# A nanobody against a metal-sensitive transcriptional regulator

The target was a metal-sensitive transcriptional regulator from the Patescibacteria group.

Target sequence: MHKLQKKEVLRRLSIISGHLKRVTKMVEDDQYCIDTLNQSLAVQRALQKVDSLILDNHLHSCVSDALKGQGKKSDQAISELLSLYERSAR

Starting nanobody, numbered sequentially: EVQLQESGGGLVQAGGSLRLSCAASGRTLSTIPFGWFRQAPGKEREFVAEINADGDSTYYADSVKGRFTISRDNAKNTVYLQMNSLKPEDTAVYYCAAINLETLDYDYWGQGTQVTVSS

This is the structural model for those sequences.
């Protein structure tokens, strides 16, 4: 992963970590369950954005490998992505 | 549905100081990171500073490091930018902004406050 992209992923994960600590506190304090659930869903949405950024970086690597004539390495990466997708589509 | 209103801008001589305030309203503001941005005439808006929800982690653009300090008072739902050792190059409209925790982008913006630094 490129150094600048890694820093941005880490920054976003730090924000999400702080938000999740907030959700934990809401549960500990017995706050209204719908408010807690809305915050938990927001954490999930933010994680999906980070996942998309990681995947975007990986896809660019796959395209670069294909353009360099490394088709076998590119094919393996595509297979790994398909497996990941099937797992997430439960 | 975060609402932001900046204040404290004005005219100041080089070497002087100003403190900008950003009054925030909306839900659960104490969990939201905030930032300050600025835009000089004819230039693109640029990042100035960011503060996390707890106030214990801050980030600064290199051009303001050591001179500007971002802080927050969660009890008052207010974010501050203390600007010291001001230079004419700091002349800009300053915007307060907040991160949308779902997108992790700065989606909420104030209308801006003018800071003018005379030589």
């Amino acid at each position: 992963m490129h150094k600048l992209q890694k820093k941005e992923v880490l920054r976003r994960l730090s924000i999400i970590s702080g938000h999740l600590k907030r959700v934990t506190k809401m549960v500990e304090d017995d706050q209204y369950c719908i408010d807690t659930l809305n915050q938990s869903l927001a954490v999930q949405r933010a994680l999906q954005k980070v996942d998309s950024l990681i995947l975007d970086n990986h896809l660019h690597s796959c395209v670069s490998d294909a353009l360099k004539g490394q088709g076998k390495k590119s094919d393996q990466a595509i297979s790994e992505l398909l497996s990941l997708y099937e797992r997430s589509a439960r | 549905e975060v609402q932001l209103q900046e204040s404290g801008g004005g005219l100041v001589q080089a070497g002087g100081s100003l403190r900008l305030s950003c009054a925030a309203s909306g839900r659960t503001l104490s969990t939201i990171p905030f930032g300050w941005f600025r835009q000089a005439p004819g230039k693109e808006r640029e990042f100035v500073a960011e503060i996390n929800a707890d106030g214990d982690s801050t980030y600064y653009a290199d051009s303001v490091k050591g001179r500007f300090t971002i802080s927050r008072d969660n009890a008052k739902n207010t974010v501050y930018l203390q600007m010291n050792s001001l230079k004419p190059e700091d002349t800009a409209v300053y915007y307060c902004a907040a991160i949308n925790l779902e997108t992790l982008d700065y989606d909420y913006w104030g209308q801006g406050t003018q800071v003018t630094v005379s030589s």

All structures and binding changes came from computational prediction, and none was measured.

## CDR3 and position 33

Step 1 paired I99D with D105E in the starting design, the first baseline, and was predicted to be detrimental to binding. In the binder's CDR3, I99 had grazed the target's R11 and I15, while D105 formed a salt bridge with its R12. The variant had no reliable pose, so the cost of burying a new charge or lengthening the acid could not be traced.

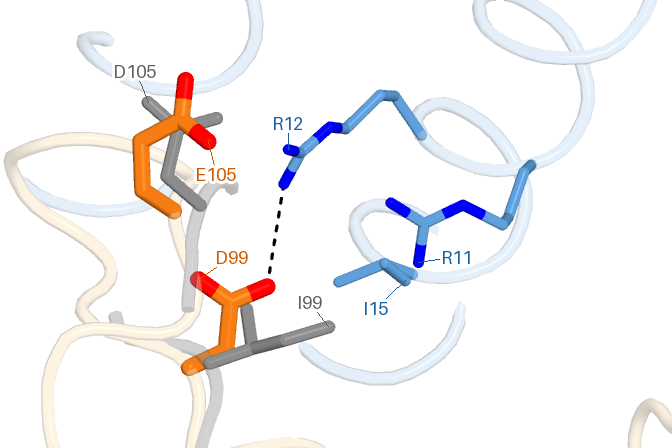
Binder changes I99D and D105E with target R11, R12 and I15; old side chains are gray, new ones orange and target residues blue. In every panel, a dashed line is a polar contact in that particular model; the text goes by what most predictions agree on, which may be fewer bonds.

In step 2, I99F with D105K gave a far weaker predicted binder. No dependable pose emerged. Lysine could not replace the salt bridge to the target's R12 and might have repelled it, though the bulkier F99 could also have contributed.

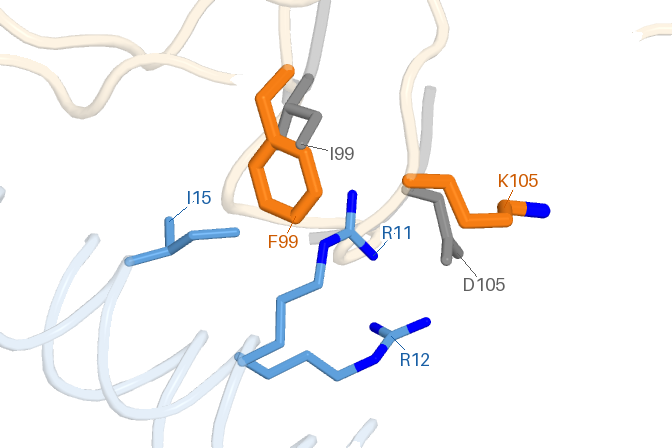
I99F and D105K with target R11, R12 and I15.

With P33K and T103S applied in step 3, modelled binding was greatly reduced. The binder's P33, in CDR1, had rested against the target's I15, and T103, in CDR3, had made a backbone hydrogen bond with the target's R12. Lysine seemed ill suited to a nonpolar spot near arginines, but the pose was uncertain and neither change was tested alone.

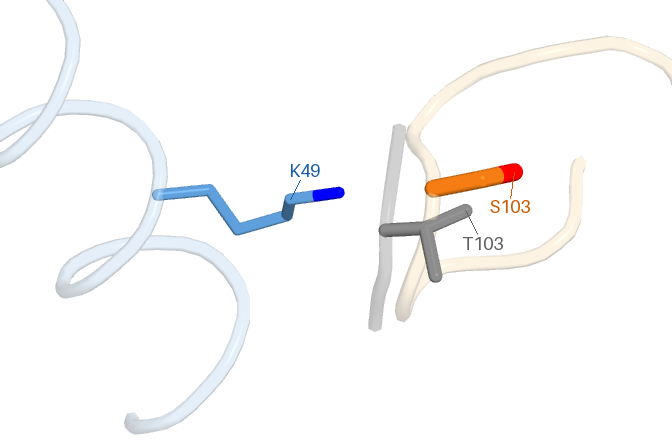
T103S with target K49.

Step 4 combined I99E and T103Y, which lost to the baseline on predicted binding. It put an acid near the target's nonpolar I15 and a large ring in place of a compact threonine. Without a trustworthy pose, the contacts could not settle which mattered.

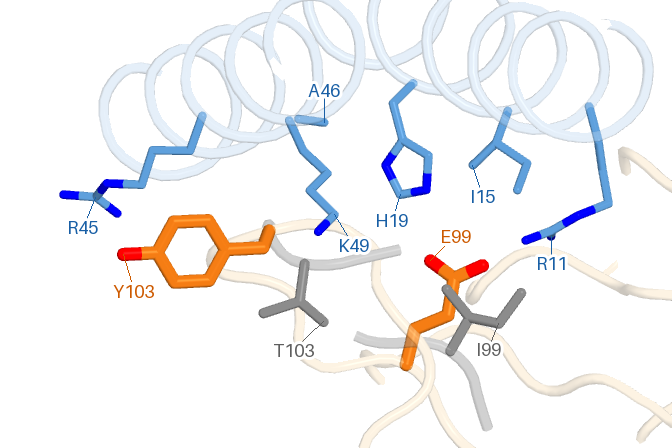
I99E and T103Y with target R11, I15, H19, R45, A46 and K49.

Step 5 made D105R alone, and the computed effect on binding was detrimental. The variant could not be placed confidently. Exchanging the acid for a positive side chain removed the salt bridge to the target's R12, suggesting that this pairing helped anchor CDR3. The starting design remained the baseline.

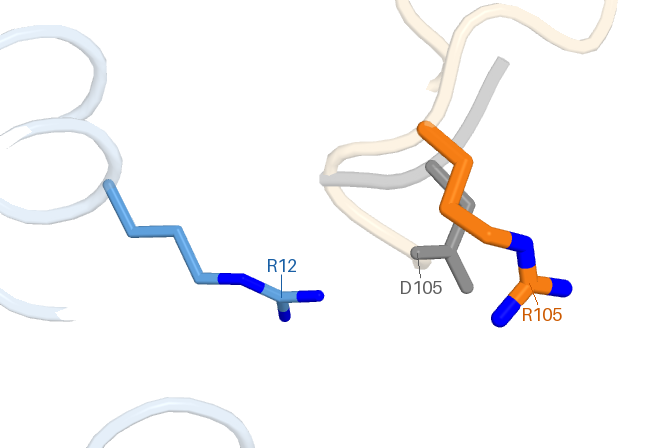
D105R with target R12.

## CDR1 and the middle of CDR3

In step 6, T31E with P33W gave a stronger predicted binder. In CDR1, E31 kept threonine's packing against the target's R22 and added a salt bridge to it. Where proline had met only I15, the broad ring of W33 lay against the target's R11, S14 and I15. The binder's I99 also settled against I15, while T103 lost its hydrogen bond to R12. Charge pairing and wider packing were both plausible contributors, and the two changes entered the baseline together.

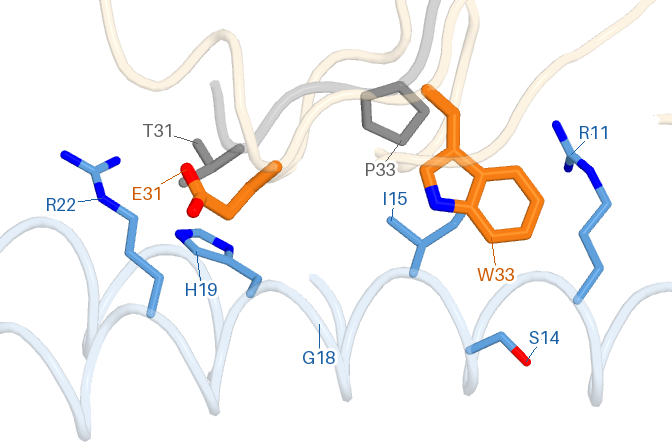
T31E and P33W with target R11, S14, I15, G18, H19 and R22.

With T103D and Y106A applied in step 7, predicted binding fell sharply and no reliable pose remained. In the baseline's CDR3, T103 only brushed the target's R12 and K49, and Y106 its R11. Such light contacts did not explain the loss, so either residue may have supported the loop's shape.

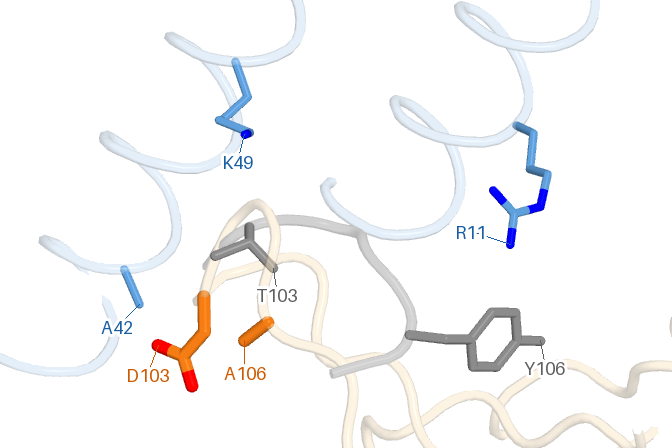
T103D and Y106A laid onto the baseline's pose, with target R11, A42 and K49.

Step 8 introduced T28M, which beat the baseline on predicted binding. Threonine at this CDR1 position had packed against the target's R22, and methionine kept that contact while also reaching its Q39. The longer, flexible side chain probably covered more of the helical surface. M28 was carried forward.

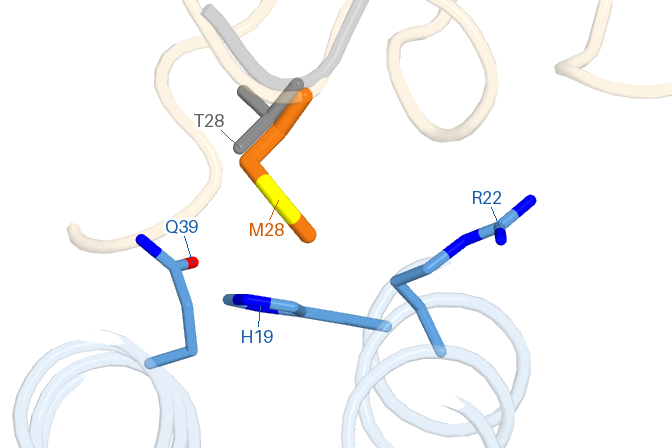
T28M with target H19, R22 and Q39.

In step 9, T103Q was predicted to be strongly detrimental to binding. The binder's threonine still only skimmed the target's R12 and K49, yet the glutamine variant had no dependable pose. Because this change came alone, it showed that the model was sensitive to position 103, perhaps because threonine's short, branched side chain helped shape CDR3.

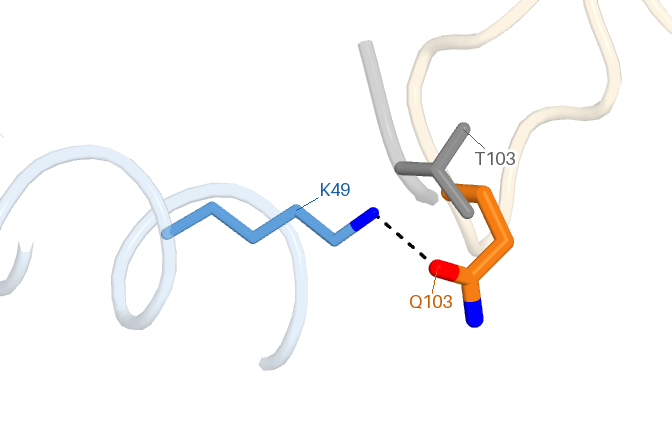
T103Q with target K49.

## Positions 33, 102 and 105

In step 10, W33I with E102V gave a much weaker modelled binder, without a credible pose. Isoleucine offered less surface than the tryptophan that spanned the target's R11, S14 and I15. In CDR3, valine lacked the reach and charge of E102, which had lain against the target's A42 and R45. Either loss could have been responsible.

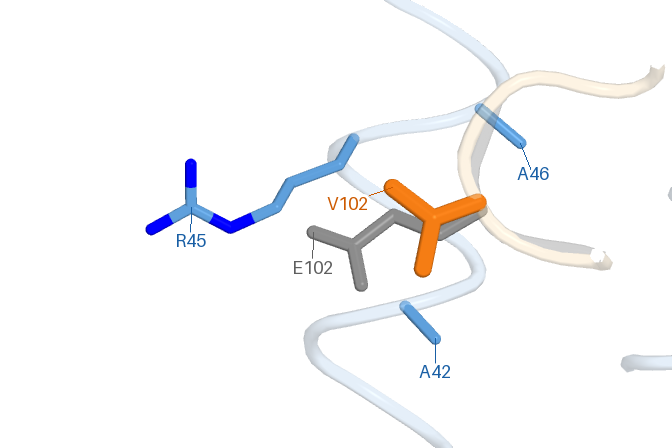
E102V with target A42, R45 and A46.

With W33P and E102Q applied in step 11, computed binding was again greatly reduced and the pose unresolved. Glutamine kept glutamate's size but dropped the negative charge near the target's R45. Since position 33 returned to proline at the same time, this did not isolate the value of that charge.

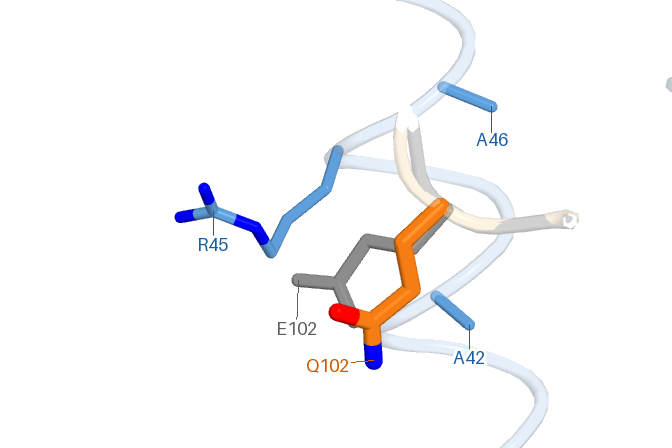
E102Q with target A42, R45 and A46.

Step 12 made D105Y, which trailed the baseline on predicted binding. The binder's salt bridge with the target's R12 gave way to a glancing tyrosine contact. Aromatic rings can stack against arginine, but this one apparently did not replace the charge pairing.

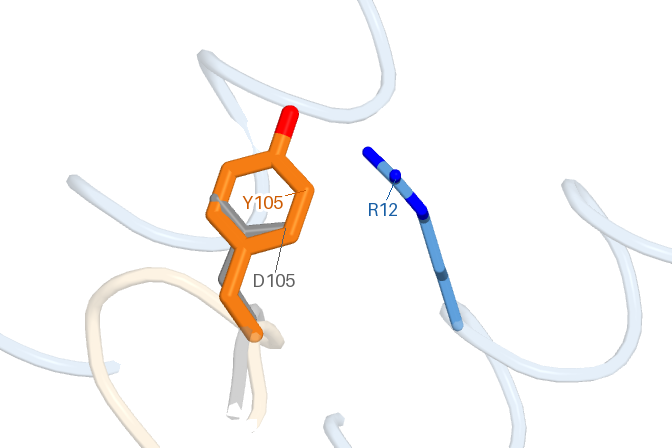
D105Y with target R12.

## CDR2 and the adjoining loops

In step 13, E50D was predicted to be very detrimental to binding. The binder's E50, in CDR2, had formed a salt bridge with the target's R11, and the variant had no reliable pose. Aspartate carries the same charge on a chain one carbon shorter, so reach or geometry probably mattered as well as charge.

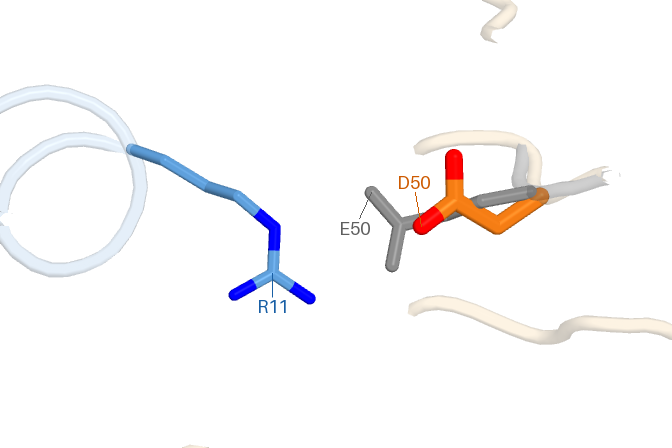
E50D laid onto the baseline's pose, with target R11.

In step 14, E31D with L104D gave a far weaker predicted binder that could not be placed with confidence. The binder's L104, in CDR3, had nestled among the target's R12, I15, I16 and A46, a mostly nonpolar patch where burying an acid would be costly. Shortening E31, which lay against the target's R22, may also have hurt.

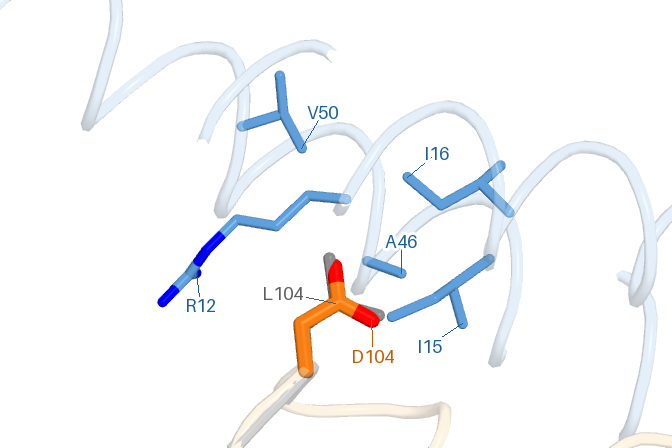
L104D laid onto the baseline's pose, with target R12, I15, I16, A46 and V50.

With E50Y and L101I applied in step 15, modelled binding dropped steeply, leaving no convincing pose. Tyrosine removed the acid that paired with the target's R11. Isoleucine moved the branch point of a CDR3 side chain that had rested on the target's H19. The lost salt bridge fitted the lesson of step 13, but L101I was never tested alone.

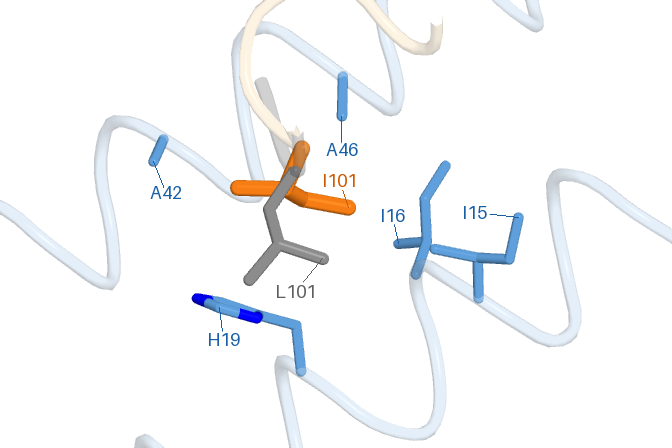
L101I with target I15, I16, H19, A42 and A46.

Step 16 combined I32A and Y59R, which came out ahead of the baseline on predicted binding. Position 32, in CDR1, had no steady target contact before or after. In CDR2, Y59 had none either, while the new R59 sat close to the target's R11, a normally unfavorable meeting of like charges. The contacts did not explain the gain, and both changes were kept.

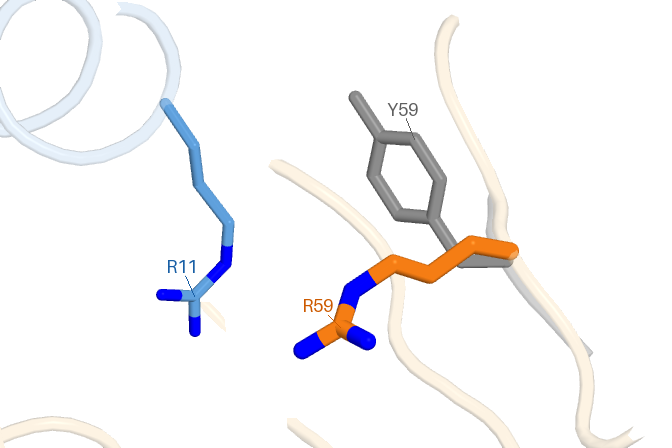
Y59R with target R11.

## The complex and the target's preferences

The best design carried T28M, T31E, I32A, P33W and Y59R. Its predicted binding was far better than that of the start, with moderate confidence in the interface.

Final sequence: EVQLQESGGGLVQAGGSLRLSCAASGRMLSEAWFGWFRQAPGKEREFVAEINADGDSTRYADSVKGRFTISRDNAKNTVYLQMNSLKPEDTAVYYCAAINLETLDYDYWGQGTQVTVSS

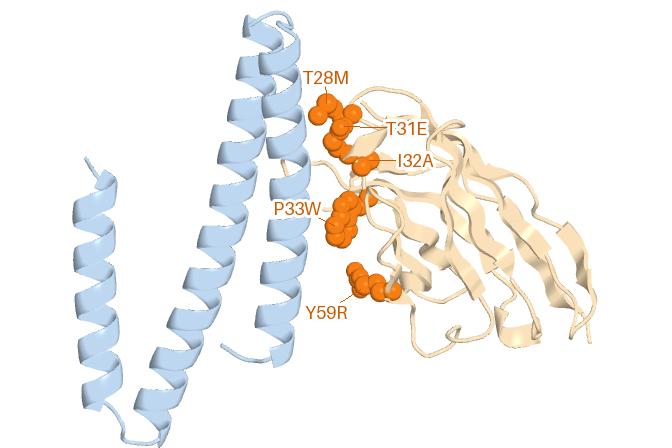
The whole final complex, with the target pale blue, the binder pale orange and side chains that differ from the start as orange spheres.

The predictions favored acids placed to meet the arginines on the target's helices. In the final model, the binder's E50 paired with R11, D105 with R12 and E102 with R45. Single changes supported keeping glutamate at 50 and aspartate at 105, while E102 was only ever changed in pairs. E31 packed against R22, although its salt bridge did not persist.

The predictions also favored nonpolar side chains over the intervening surface. The binder's L104 covered the patch around the target's I15, I16 and A46, with W33 and I99 also against I15 and L101 against H19. The long M28 extended the interface to Q39, and the compact T103, beside K49, was best left alone.

The changes to avoid, on these predictions, were shortening E50, putting arginine or tyrosine at 105, and replacing T103 with glutamine. Charged residues at 33, 99 or 104 also looked unfavorable, though that evidence came only from paired changes.